Mutational analysis of a minibinder against a UspA domain-containing protein

The surface that the binder covered on its target, a UspA domain-containing protein, comprised one face of a helix, part of a strand and several neighbouring loops. It mixed aliphatic and aromatic side chains with acidic and basic ones.

Target sequence: MGLYQRILVPVDGSGPAGKSLAQALALAADQGAAIKLITVVDEAIGDYMGGELAWIDPQTLRDNLVSGARKVLDAALAEARAAGLSAESELIESPEGRVGRAILKAAEDWQADLLVIATHGRHGLARLLLGSTTETLLRKGSLPMLVVPSAAPPA

Starting minibinder, 92 residues: HPSIREEIIELIRQFMKLLDEVKDGDDFDEVADEFEELVKKFIKKADKDDDDDKDELEAILKFMLYIVKNSYDAETLKKLLKEVLKHLEKNQ

All structures, and every effect of a mutation on binding, were computed rather than measured. Each round altered the best design so far, called the parent, and was compared with it. Mutations always refer to the binder.

Round 1 tested H87L, and the bottom line was far poorer predicted binding. In binder helix 4, His87 had hydrogen-bonded to target Trp55 and rested against it. Leucine kept only the nonpolar contact, while binder Ala59, Tyr72 and Val84 lost their respective contacts with target Leu53, Val72 and Trp55. This wider loosening may have contributed.

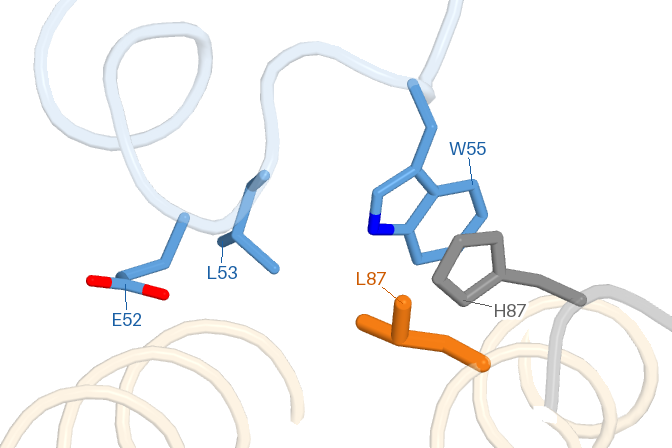
H87L near target Glu52, Leu53 and Trp55, with the old side chain in gray, the new one in orange and target residues in blue. These views use one predicted model apiece and draw its polar contacts as dashes; the description keeps to bonds found in a majority of the models.

Carrying H87Y in round 2, the modelled complex appeared about as stable as that of the parent, which was retained. Tyrosine also lay against target Trp55 without a hydrogen bond, so loss of that bond alone could hardly explain the leucine result.

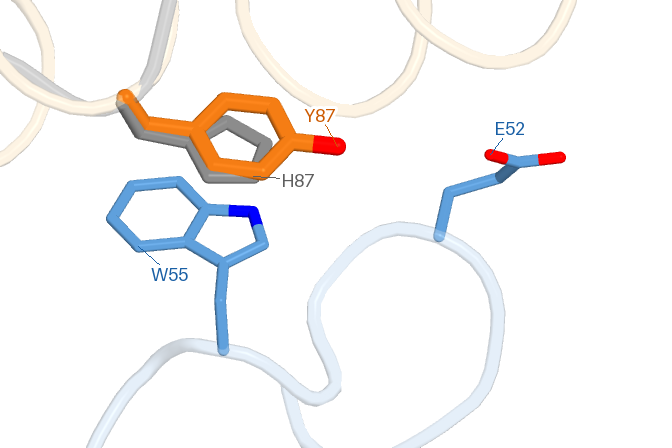
H87Y beside target Glu52 and Trp55.

Introduced together in round 3, A59G and F63M greatly loosened predicted binding. In binder helix 3, Ala59 had touched target Glu52 and Leu53, whereas glycine only grazed Leu53. Phe63 had lain against target Tyr48, Leu53, Ile56 and Leu61, of which methionine kept Tyr48 and Leu61. The hydrogen bond from binder His87 also disappeared. Reduced hydrophobic burial and glycine's low helix propensity were both plausible causes.

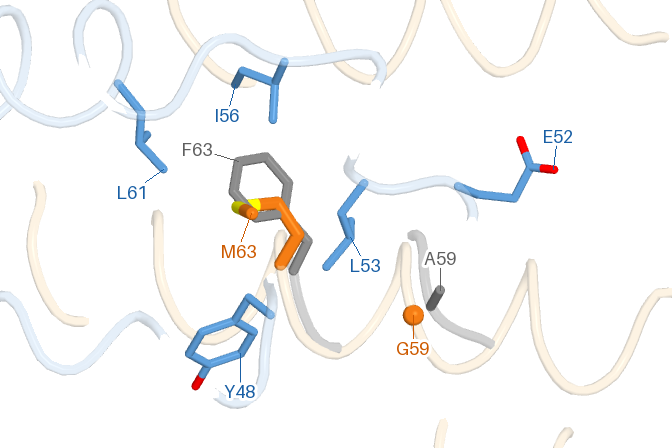
A59G and F63M among target Tyr48, Glu52, Leu53, Ile56 and Leu61.

In round 4, N70D seemed to leave computed affinity lower. Asn70, in binder helix 3, had rested against target Asp42. Aspartate is similar in size but placed a negative charge beside another, which probably caused repulsion.

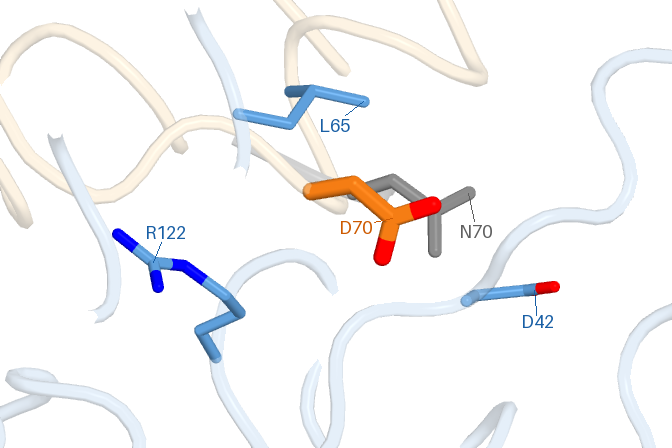
N70D with target Asp42, Leu65 and Arg122.

The verdict on S71D in round 5 was poorer predicted binding. Ser71, in the binder loop between helices 3 and 4, had hydrogen-bonded through its backbone to target Arg122. Aspartate lost that bond and met target Leu65, a nonpolar partner ill suited to a carboxylate, while binder Thr76 lost contact with that leucine.

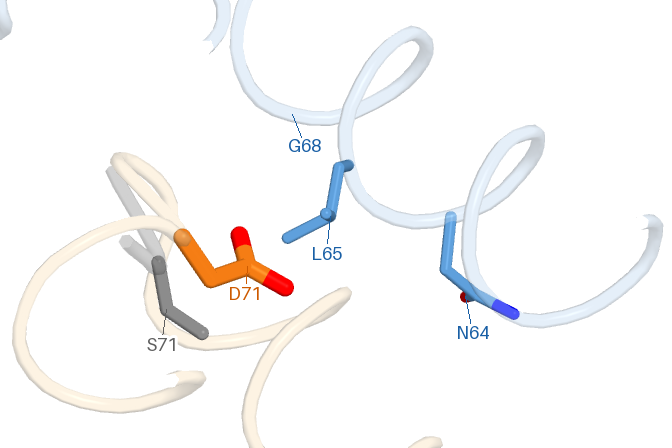
S71D with target Asn64, Leu65 and Gly68.

With F28Y and E83D in round 6, the complex was predicted to be about as stable as before, and neither was kept. In binder helix 2, Phe28 had leaned on target Arg122, which tyrosine scarcely reached. Position 83, in helix 4, only brushed target Trp55 with either acidic side chain.

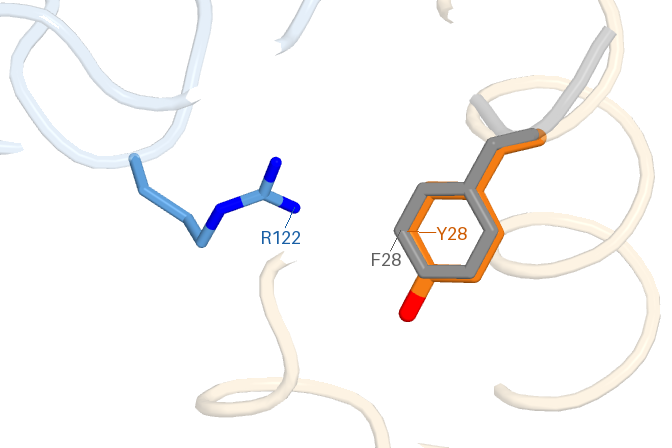
F28Y beside target Arg122.

Built into the parent in round 7, E83M and H87M roughly preserved predicted binding and were not carried forward. Both methionines settled against target Trp55, while the His87 hydrogen bond and binder Val84's contact with that ring were lost. New packing at position 83 may have offset the losses.

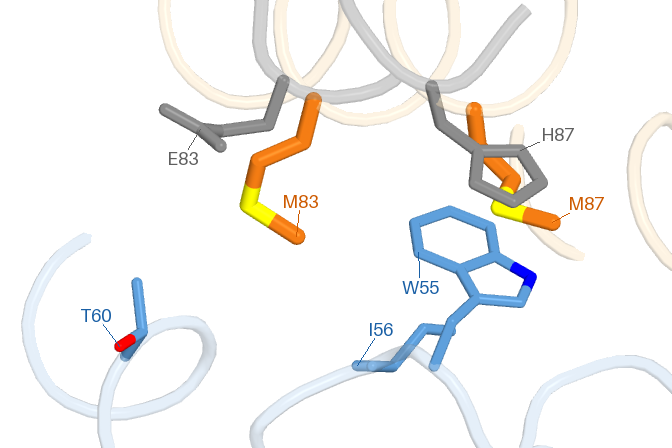
E83M and H87M near target Trp55, Ile56 and Thr60.

In round 8, V68I and N70R appeared to leave predicted affinity higher, giving a new parent. Arg70 formed a salt bridge with target Asp42, which asparagine had simply touched, and reached target Leu65. Binder Tyr66 gave up its own contact with Leu65 and its hydrogen bond to the Asp42 backbone. Position 68, also in helix 3, went from grazing target Arg122 to having no consistent partner, so the new charge pair was the likelier source of the gain.

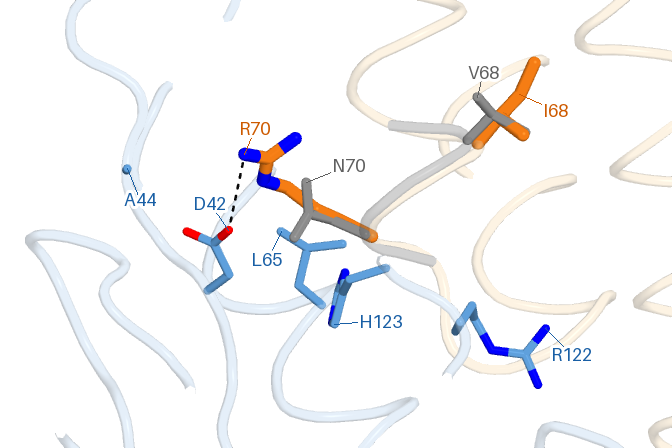
V68I and N70R with target Asp42, Ala44, Leu65, Arg122 and His123.

For K79N and E83M in round 9, the net result was improved predicted binding, and both entered the parent. In binder helix 4, Lys79 had only skimmed target Asn64 in the previous parent, whereas the shorter asparagine hydrogen-bonded to it. Met83 lay at the fringe of target Trp55, as glutamate had, and also of Ile56 and Thr60. Binder Arg70 lost its Leu65 contact. The gain could not be assigned to either mutation alone.

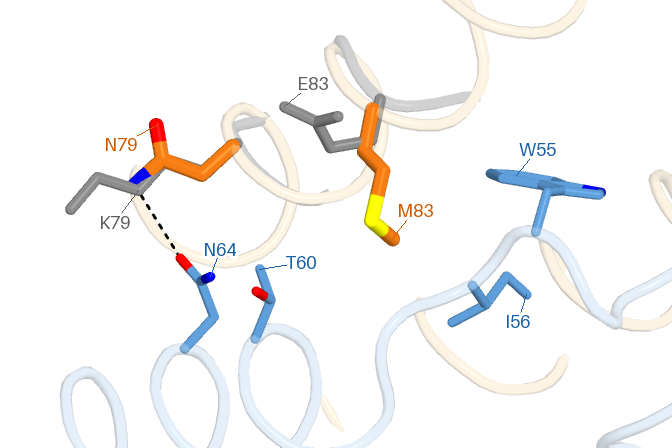
K79N and E83M with target Trp55, Ile56, Thr60 and Asn64.

Carrying E36A and R70Y in round 10, the modelled complex appeared far less stable than the parent's. Tyrosine still hydrogen-bonded to target Asp42 but could not replace the salt bridge, and binder Tyr66 lost contact with target Ala44 and Leu61. Position 36, in helix 2, had no regular target partner before or after, which made removal of the arginine the more probable cause.

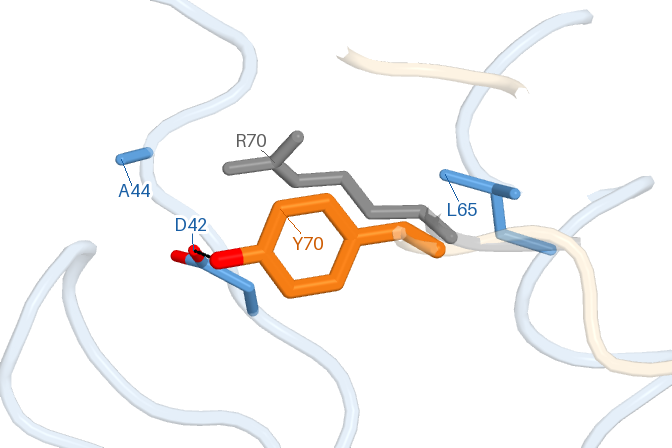
R70Y with target Asp42, Ala44 and Leu65.

Placed in the current parent in round 11, S71D sharply weakened predicted binding. Serine had only brushed target Leu65 and Arg122, but aspartate sat near the like charge of target Asp12. The binder shifted, and its Asp29 lost a contact with target Ser14, a hydrogen bond to the Gly15 backbone and a salt bridge with Arg122. New contacts, including binder Phe63 against target Tyr48, apparently did not compensate.

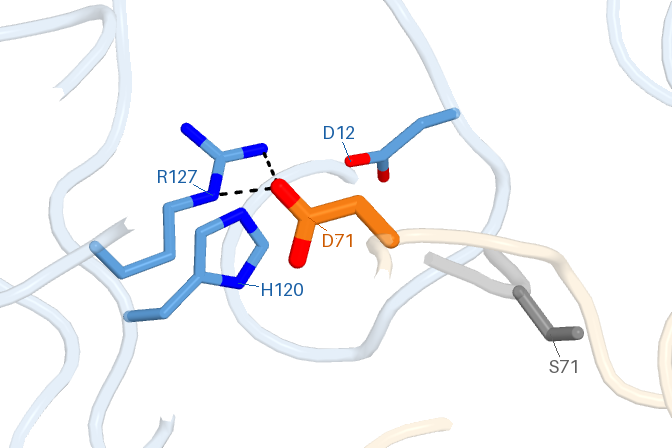
S71D near target Asp12, His120 and Arg127, with the old binder superimposed on the new pose.

In round 12, I68V and E75D seemed to leave computed affinity about where it was, and the parent stood. Aspartate at position 75, in binder helix 4, maintained glutamate's salt bridge with target Lys71. Neither residue at position 68 engaged the target consistently, supporting the inference that Arg70 had driven the gain in round 8.

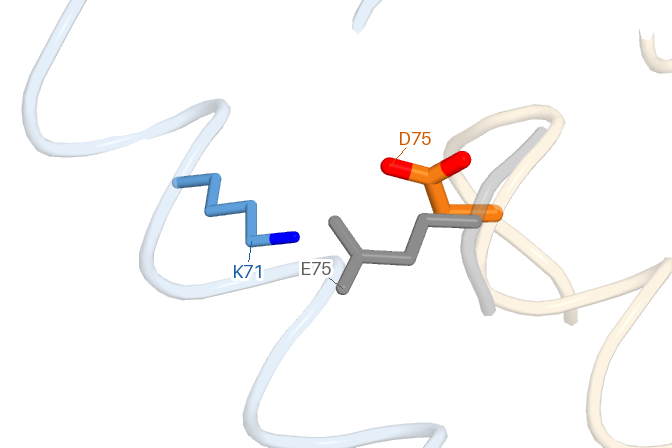
E75D beside target Lys71.

The bottom line on I60Y and R70N in round 13 was poorer predicted binding. Tyr60, in binder helix 3, pressed against target Trp55, which isoleucine had hardly reached. Asn70 stayed against target Asp42 without the salt bridge, and binder Tyr66 regained the contacts it had lost in round 8 but left target Ala44. Binder Val84 also parted from Trp55. The missing positive charge again offered the simplest explanation, although a cost from Tyr60 was not excluded.

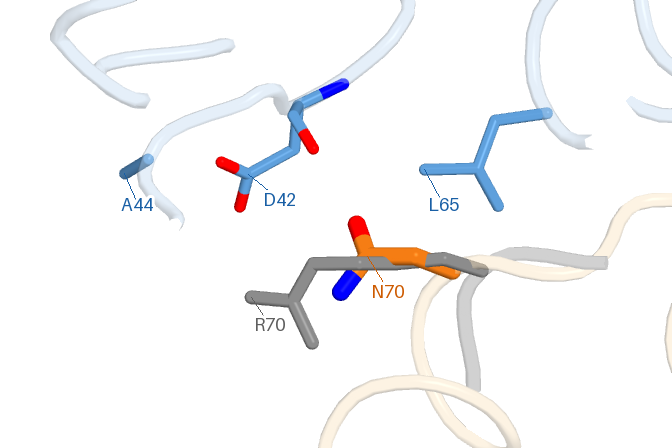
R70N with target Asp42, Ala44 and Leu65.

Bearing Y72K in round 14, the modelled complex appeared more stable, and this design became the parent. Tyr72, in the binder loop, had contacted target Asp12, Thr39, Gly68, Ala69 and Val72. Lysine retained only Asp12 and Ala69 of these, along with hydrogen bonds to the target Val40 backbone and from its own backbone to Arg122. A positive charge near Asp12 may have outweighed the lost packing, though no salt bridge was seen.

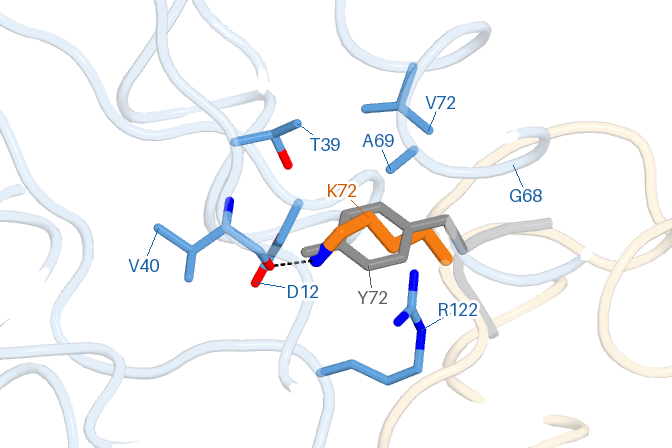
Y72K among target Asp12, Thr39, Val40, Gly68, Ala69, Val72 and Arg122.

Introduced in round 15, E36D and N79I left predicted binding essentially intact and were not adopted. In this parent, binder Glu36 hydrogen-bonded to target His123, which aspartate merely touched. Asn79 by now only grazed target Asn64, as did isoleucine, so the hydrogen bond seen in round 9 was not a constant feature.

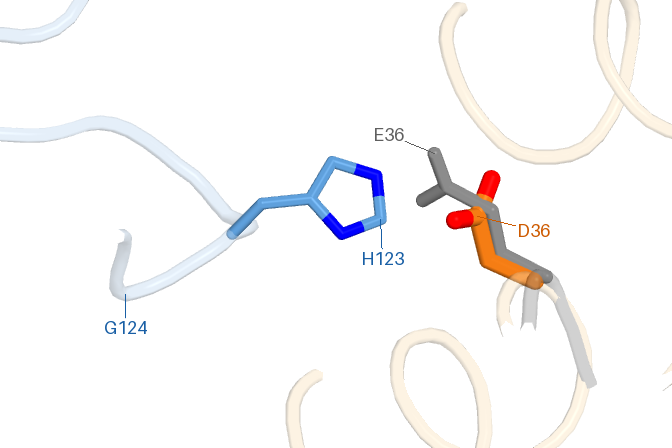
E36D near target His123 and Gly124.

In round 16, E75L seemed to leave predicted affinity little changed, and the parent was kept. Leucine gave up the salt bridge with target Lys71, while binder Asp33 gained a hydrogen bond to target His123. Either the bridge contributed little or the new bond made up for it.

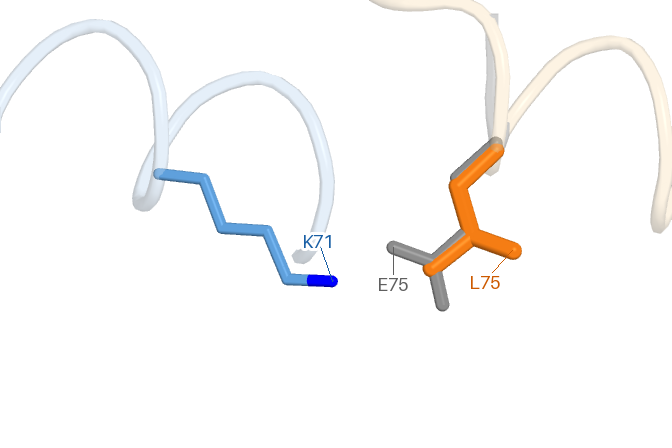
E75L beside target Lys71.

The best design overall came from round 14 and carried V68I, N70R, Y72K, K79N and E83M. Its predicted binding was far better than that of the starting design, and its interface was modelled with confidence.

Final sequence: HPSIREEIIELIRQFMKLLDEVKDGDDFDEVADEFEELVKKFIKKADKDDDDDKDELEAILKFMLYIIKRSKDAETLKNLLKMVLKHLEKNQ

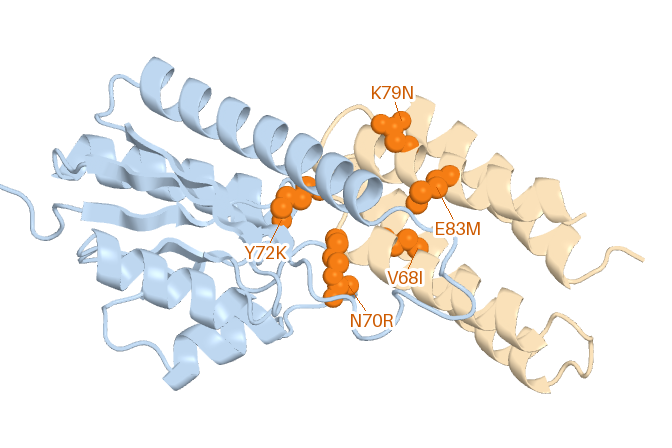
The whole final complex, with the target in pale blue, the binder in pale orange and side chains that differ from the start as orange spheres.

Taken together, the predictions favored positive charge facing the target's acidic residues: arginine at binder position 70 against Asp42, and lysine at position 72 near Asp12. Between them, they preferred a neutral serine whose backbone could bond to target Arg122. They also favored keeping Ala59 and Phe63, tested only as a pair, over the hydrophobic patch of target Leu53, Ile56 and Leu61. At position 87, histidine or tyrosine suited target Trp55, and methionine was tolerated alongside Met83.

Asn79 and Met83 were favored jointly, although position 79, like 28, 68 and 75, accepted other side chains. Binder Asp29, Tyr66, Thr76, Leu80 and Val84 also supported the modelled interface but were never varied. The predictions argued against aspartate at 70 or 71, neutral replacements for Arg70, leucine at 87, and trimming the hydrophobic contacts of positions 59 and 63 together.